Designing a minibinder against a Lachnospiraceae acyltransferase

Target acyltransferase: MTTGPCYIKIIENAKCRIGDKVFMNHNCSITCAKEITIGGNCNLANNIVIVDHDHNIGDTGVVAGLNSKLIYIGNNVWIGANVTILKGVIIGDDAIVAAGAVVRQDIPNCEIWGGVPARKICKLGERYVN

Starting binder: SNSSSSYVSMDAMSAVFEVLVELYRENTPKEVLKILESEPTALEIFKDVFEEFGLSDAQKKSARNKALKRAKRYHAAAQ

Co-folded model of the target and the binder:
Amino acid sequence: MTTGPCYIKIIENAKCRIGDKVFMNHNCSITCAKEITIGGNCNLANNIVIVDHDHNIGDTGVVAGLNSKLIYIGNNVWIGANVTILKGVIIGDDAIVAAGAVVRQDIPNCEIWGGVPARKICKLGERYVN
Amino acid sequence: SNSSSSYVSMDAMSAVFEVLVELYRENTPKEVLKILESEPTALEIFKDVFEEFGLSDAQKKSARNKALKRAKRYHAAAQ
């Protein structure tokens, strides 16, 4: 049940590369119109959406043409359930993306990001004592 | 086999890593490392996940060690 189907669509001349030892849980959707790279030793939880493009929107709805920008995901990245990764995002090595996040900014190496839109999770400077 | 005493399913590890994210919301990287370096404290922090997934003692140690490895790396990167 948890290892059910995933959807991978590669539009003409697009490039999609997935490295070694990548685990994808069920119901992940990768739609590649330009370029999506996922490094090695990544863990993708269920229901993840990775899309390197969007459509132009006119007054009456969707119009022709795609706005595409590559996505790069480094090595040893952990991506929680129900995460959406949008066009142009670069995720560094060893990052963690919290479940439910919508990622529309780059995530540096060794950082934890979460939320909608995703923001860095880091308590800095001063220790709280309750 | 996957029935070995230390194997932890990806669903269980996902839950463990979500608890780890919560730790980083409230604590500095140094503080998270200290929490996870204490085995009794780490096992208490993850206890609800361990009960939900029915982890054995060997599986609990394996899950904590994976979280601890991440915390060590993040503490080093924060220096």
């Amino acid at each position: 049940m948890t290892t059910g189907p995933c959807y991978i669509k590669i539009i003409e001349n697009a490039k999609c590369r997935i490295g070694d030892k990548v685990f994808m849980n069920h119901n992940c959707s990768i739609t590649c119109a330009k370029e999506i790279t996922i490094g090695g030793n990544c863990n993708l939880a269920n229901n993840i959406v990775i899309v390197d493009h969007d459509h132009n929107i006119g007054d009456t709805g969707v119009v022709a043409g795609l706005n595409s920008k590559l996505i790069y995901i480094g090595n040893n990245v952990w991506i929680g359930a129900n995460v959406t990764i949008l066009k142009g995002v670069i995720i560094g090595d060893d990052a963690i993306v919290a479940a439910g996040a919508v990622v529309r900014q780059d995530i540096p190496n060794c950082e934890i990001w979460g939320g909608v839109p995703a923001r860095k999770i880091c308590k800095l400077g001063e220790r709280y004592v309750n | 086999s996957n029935s070995s005493s230390s194997y932890v399913s990806m669903d269980a590890m996902s839950a463990v890593f979500e608890v780890l994210v919560e730790l980083y919301r409230e604590n500095t990287p140094k503080e998270v490392l200290k929490i996870l370096e204490s085995e009794p404290t780490a096992l208490e922090i993850f206890k609800d996940v361990f009960e939900e997934f029915g982890l054995s003692d060997a599986q609990k140690k394996s899950a904590r060690n994976k979280a601890l490895k991440r915390a060590k790396r993040y503490h080093a990167a924060a220096q």

All structures and binding effects described here come from computation, with nothing measured.

The first variant changed the binder's Phe17 to Tyr, Glu18 to Met and Pro29 to Val, and the predicted effect was negative. Phe17 had rested against the target's Trp78 and Ile96, whereas Tyr reached only Trp78. Met18 gave up the glutamate's hydrogen bond to the backbone of target Ala99, and the binder's Met10 and Met13 came away from Trp78. The first helix seems to have sat less snugly, though no single mutation can be blamed. The starting design remained the baseline.

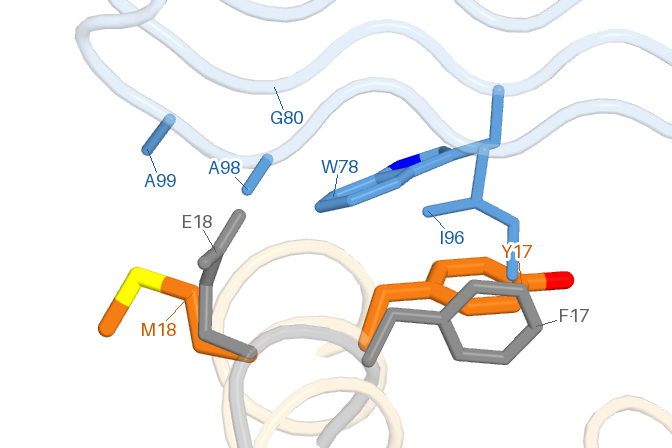
Phe17 to Tyr and Glu18 to Met near target Trp78, Ile96 and Ala99, with old side chains gray, new ones orange and target residues blue. Dashes in these pictures mark polar contacts in a single prediction; the discussion ignores those that don't recur across predictions.

Mutating Arg25 to Leu and Glu26 to Arg was predicted to weaken binding severely. Arg25 had lain against the target's Ile121, and the backbone of Glu26 had hydrogen-bonded to its Lys123. The variant could not be placed reliably on the target. An arginine near that lysine may have been repelled, but it was not tested alone.

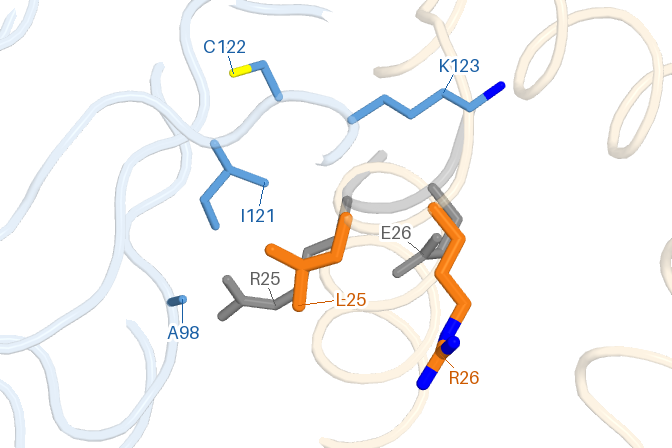
Arg25 to Leu and Glu26 to Arg, with target Ile121 and Lys123.

Tyr74 to Arg, on its own, was expected to reduce affinity sharply. The tyrosine had covered the target's Ile96, Cys110 and Ile112 while hydrogen-bonding to the backbone of Asp94. With arginine, no convincing complex emerged, probably because this greasy patch is a poor home for a charge.

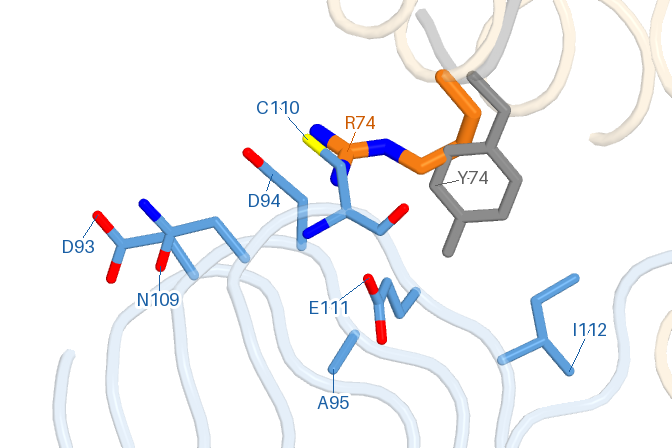
Tyr74 to Arg, overlaid on the earlier pose, with target Asp94, Cys110 and Ile112.

With Glu31 to Gln and Arg73 to Phe, predicted affinity decreased. Position 31 made no lasting contact either way. Arg73, however, had formed a salt bridge with the target's Asp94, and the phenylalanine only grazed Asp94 and Asn76. Losing the charge pair is the likelier cause.

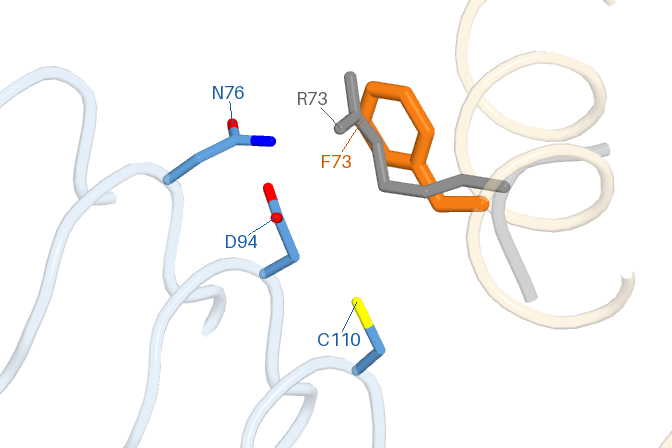
Arg73 to Phe, with target Asn76 and Asp94.

Glu31 to Asn together with Arg73 to Gly was predicted to be damaging. Position 31 again stayed clear of the target, and the salt bridge again disappeared. The binder's Tyr74 shifted from target Cys110 toward Lys120 and Ile121, while its Arg70 lost a hydrogen bond to the Asp94 backbone. Glycine also tends to destabilize helices, which may have contributed.

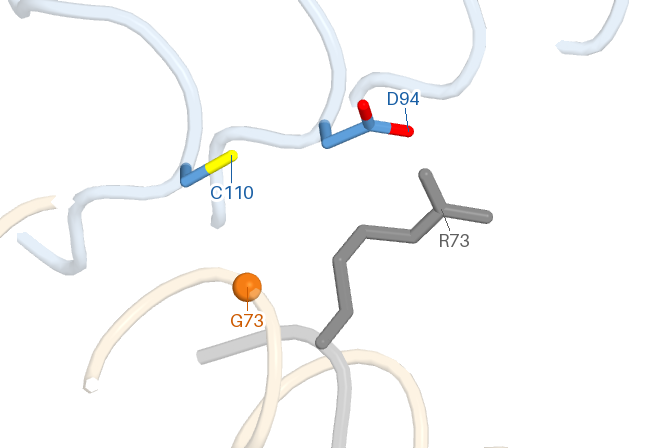
Arg73 to Gly, with target Asp94 and Cys110.

The single mutation Arg73 to Lys was predicted to strengthen binding. Lysine kept both the close contact and the salt bridge with target Asp94, consistent with a preference for positive charge here. The contacts do not explain its edge over arginine. This variant became the baseline.

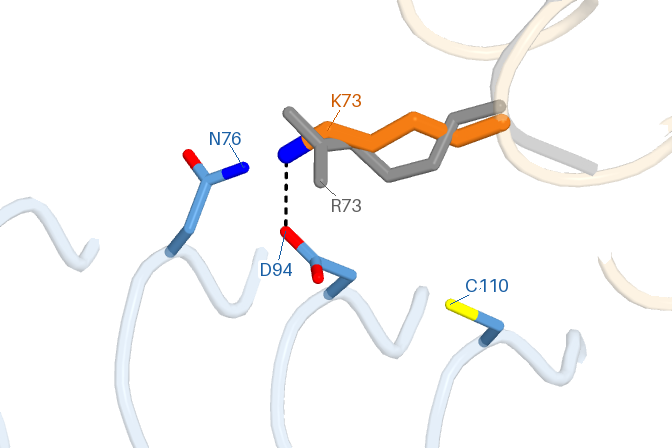
Arg73 to Lys, with target Asn76, Asp94 and Cys110.

For Met13 to Tyr plus Tyr24 to Phe, the predicted effect was negative. Each new residue kept its predecessor's partner on the target, Trp78 for position 13 and Ile112 for position 24. The only loss was elsewhere, between the binder's Arg70 and target Ile96, so the cause is unclear.

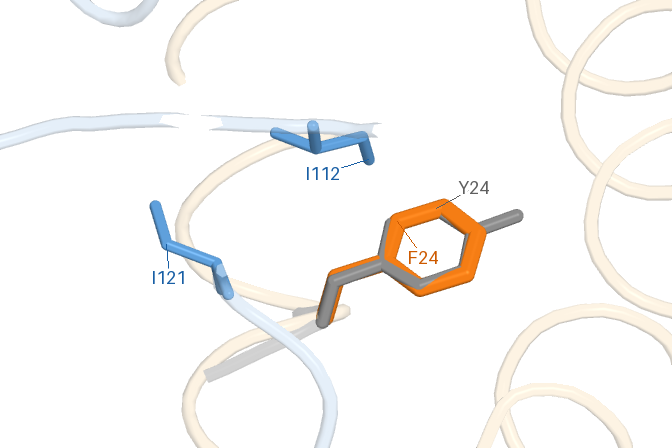
Tyr24 to Phe, with target Ile112 and Ile121.

The next variant combined Phe17 to Tyr, Glu26 to Gln and Arg70 to Leu, and predicted affinity fell steeply. Tyr17 once more missed the target's Ile96, while Gln26 preserved the backbone hydrogen bond to Lys123. Leu70 still touched Ile96 but could not replace arginine's hydrogen bonds to the target backbone at Asn76 and Asp94. The binder's Val21 also left Ile112. These losses may have added up.

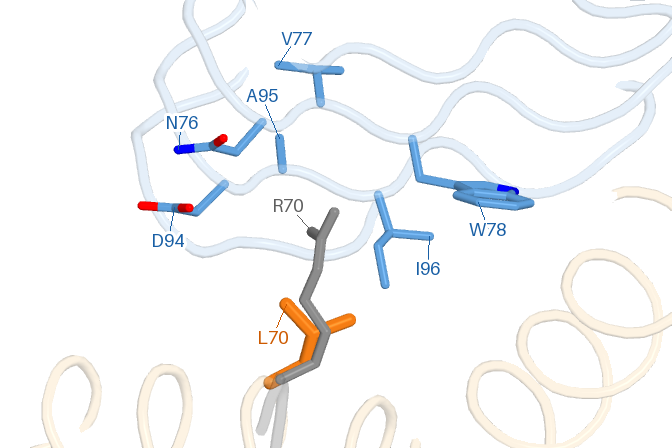
Arg70 to Leu, with target Asn76, Asp94 and Ile96.

Asn27 to Asp was predicted to be highly damaging. This binder loop residue had only brushed the target's Lys123, yet the mutation left no dependable binding mode. An acid near a lysine might look attractive, and the contacts do not account for the result. The asparagine may matter for the loop's own shape.

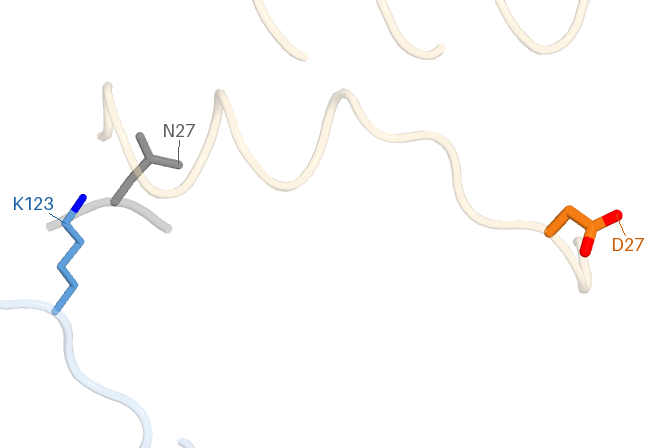
Asn27 to Asp, overlaid on the earlier pose, with target Lys123.

Changing Phe17 to Met and Arg25 to Glu was expected to enhance affinity. Flexible, nonpolar methionine kept both Trp78 and Ile96 on the target, and Glu25 leaned on Ile121 as arginine had. The binder's Glu31 gained a salt bridge with target Lys123, and Tyr74 added contact with Asp94 and Glu111, although Glu18 and Val21 drew away from Ala99 and Ala98. A more negative binder surface may suit the target's nearby lysines, but the credit cannot be divided. Both mutations joined Lys73 in the baseline.

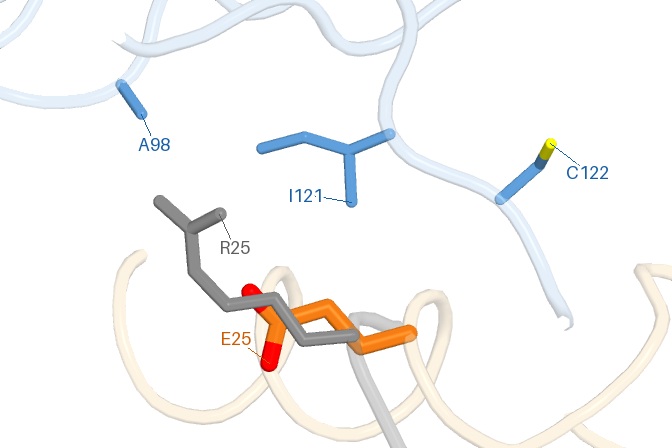
Arg25 to Glu, with target Ala98, Ile121 and Cys122.

Glu25 to Gln with Glu26 to Tyr had a strongly negative predicted effect. Gln25 still met the target's Ile121, and position 26 only skimmed Lys123 before and after. The binder even regained its contacts with Ala98 and Ala99, while Tyr74 lost Asp94. These shifts hardly explain so large a drop, though removing acids near Lys123 might.

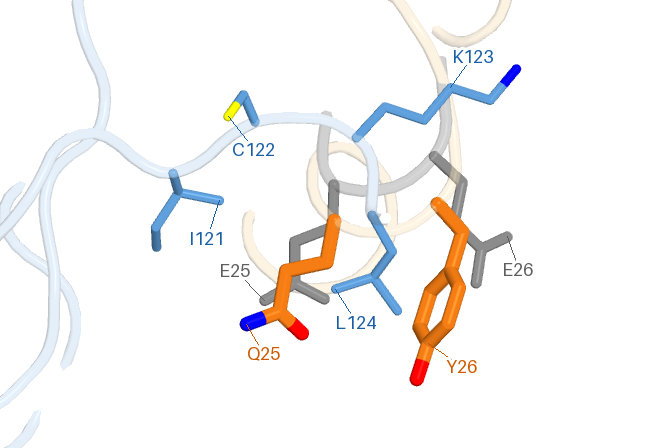
Glu25 to Gln and Glu26 to Tyr, with target Ile121 and Lys123.

A variant carrying Met10 to Glu, Asn27 to Phe and Arg70 to Lys was predicted to weaken binding greatly. It had no trustworthy docked structure. Met10 had nestled among the target's Phe23, Asn43 and Trp78, a largely aromatic site that should suit a carboxylate poorly. Replacing the loop asparagine, or the arginine that bonded to the target backbone, could also have been responsible.

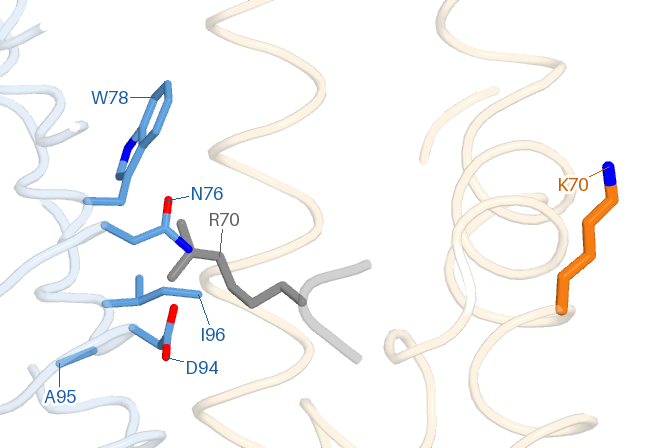
Arg70 to Lys, overlaid on the earlier pose, with target Asn76, Asp94 and Ile96.

Glu18 to Ile, Val21 to Leu and Glu31 to Met together were expected to reduce affinity drastically. Glu18 had been only marginally in contact with target Ala99, but Val21 had sat against Ile112 and Glu31 had paired with Lys123. How this variant would bind was left unresolved. Methionine cannot make that salt bridge, and leucine may have crowded the space valine filled.

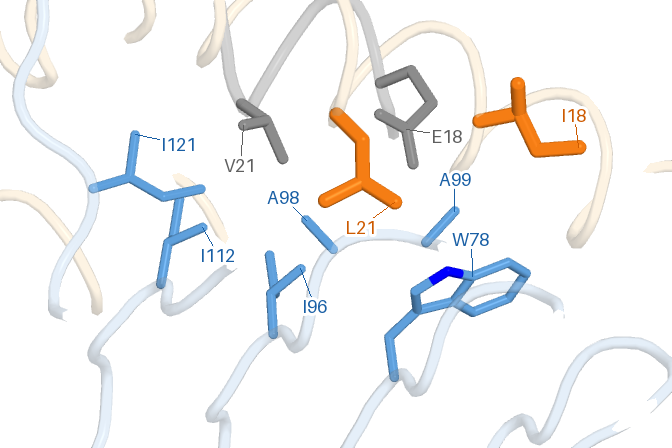
Val21 to Leu and Glu18 to Ile, with target Ala98, Ala99 and Ile112.

Predicted affinity decreased markedly with Met10 to Trp, Val21 to Met and Lys73 to Tyr. Again the binder found no credible placement. The mutations enlarged the side chains facing the target's Phe23 and Ile112 and removed the positive charge opposite Asp94, so crowding and a lost salt bridge are both plausible causes.

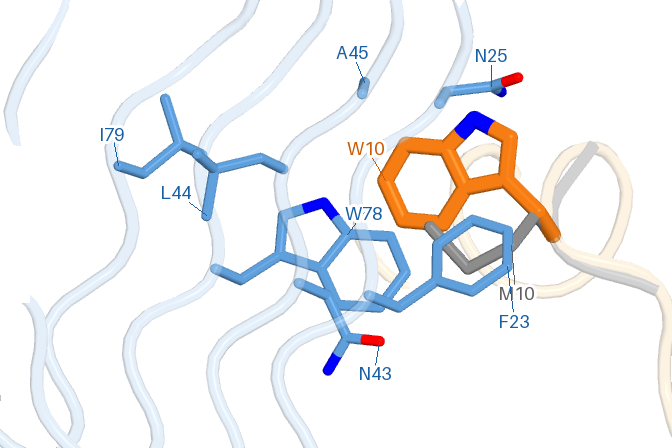
Met10 to Trp, overlaid on the earlier pose, with target Phe23, Asn43 and Trp78.

The combination of Asn65 to Asp, Arg70 to Tyr and Tyr74 to Ile was predicted to be advantageous. Tyr70 kept the hydrogen bond to the target's Asn76 backbone and lay against Asn76, Asp94 and Ile96. Ile74 retained contact with Cys110 and Ile112, as suits a nonpolar residue. Both positions gave up their hydrogen bonds to the Asp94 backbone, and position 65 stayed off the interface.

Elsewhere, the binder's Glu18 recovered its bond to Ala99 and Met10 settled against Asn25, while contacts at Val21, Glu25 and Glu31 were lost. The ring at 70 and the smaller residue at 74 may complement each other, but neither was tested separately. All three mutations entered the baseline.

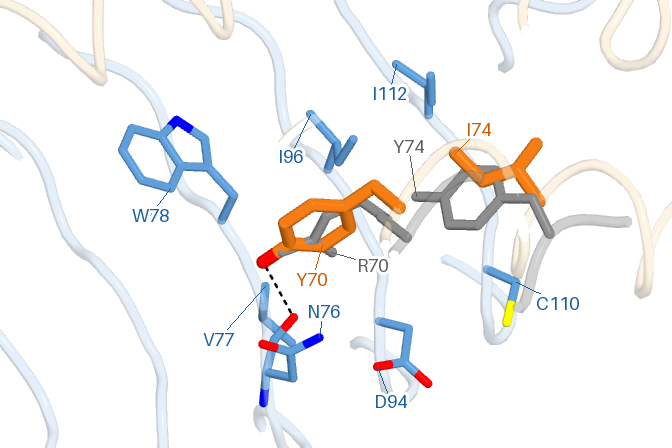
Arg70 to Tyr and Tyr74 to Ile, with target Asn76, Asp94, Ile96, Cys110 and Ile112.

Pro29 to Arg, Tyr70 to Phe and Lys73 to Arg were jointly predicted to weaken binding. Lacking the hydroxyl, Phe70 lost the bond to target Asn76 and rested on Trp78 and Ile96, while the binder's Lys66 lost its contact with Trp78. Arg29 brought a like charge close to target Lys120. Arg73 kept the salt bridge but reversed an earlier gain. Any of these could have outweighed a new backbone hydrogen bond between binder Tyr24 and target Lys123.

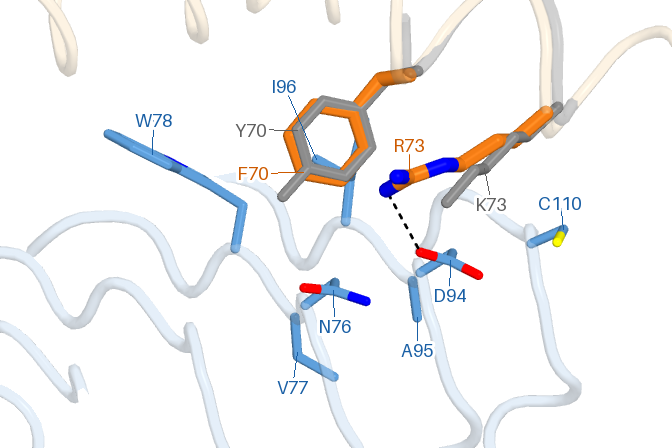
Tyr70 to Phe and Lys73 to Arg, with target Asn76, Trp78, Asp94 and Ile96.

For Glu18 to Leu and Glu31 to Ser, the predicted effect was negative. Leucine could not reproduce the hydrogen bond to the target's Ala99 backbone and scarcely reached that residue. Position 31 had no stable partner before or after, so position 18 is the more likely culprit.

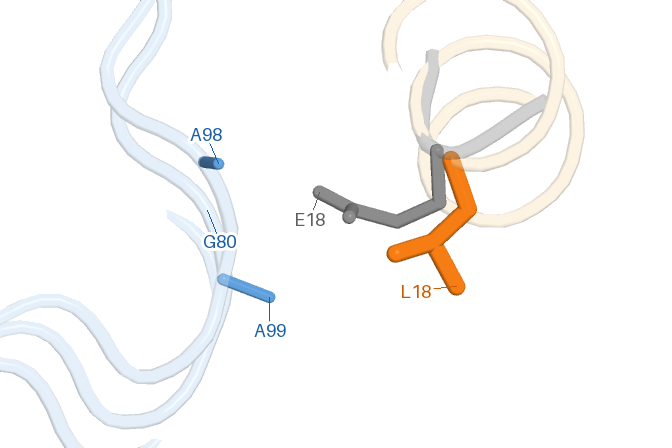
Glu18 to Leu, with target Gly80, Ala98 and Ala99.

The best design overall therefore carried Phe17 to Met, Arg25 to Glu, Asn65 to Asp, Arg70 to Tyr, Arg73 to Lys and Tyr74 to Ile. It was predicted to bind far more strongly than the starting design, with a confidently modelled interface.

Final binder: SNSSSSYVSMDAMSAVMEVLVELYEENTPKEVLKILESEPTALEIFKDVFEEFGLSDAQKKSARDKALKYAKKIHAAAQ

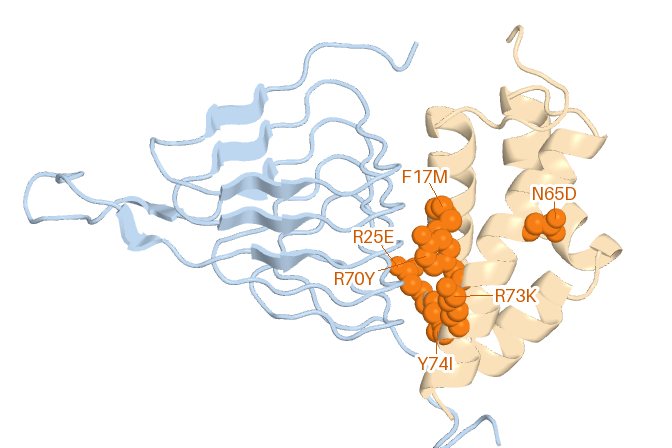
The final complex, with the target pale blue, the binder pale orange and side chains that differ from the start as orange spheres.

The predictions favor a binder that covers the target's hydrophobic surface with its first and fourth helices. Binder Met10, Met13 and Met17 gather around target Trp78, with Met10 also reaching Phe23 and Met17 reaching Ile96. Val21 meets target Ala98, while Tyr24, Ile74 and Ala77 cover the patch formed by Ile112 and Cys110. Moderately sized nonpolar side chains appear to suit binder positions 10, 17, 21 and 74.

Around that core, the predictions favor specific polar partners. These are a positive charge at binder position 73, preferably lysine, for target Asp94, and a residue such as tyrosine at 70 that can both touch Ile96 and hydrogen-bond to the Asn76 backbone. Binder Glu18 bonds to the Ala99 backbone and Asp11 to Asn25, and acids at binder positions 25 and 26 seem to suit the region near Lys123.

The predictions argue against arginine at binder position 74, aspartate at 27 and losing the charge at 73. Extra bulk at 10 or 21, tyrosine at 17, nonpolar residues at 18 and added positive charge near the target's Lys120 and Lys123 also look unfavorable, although those changes were only tried alongside other mutations.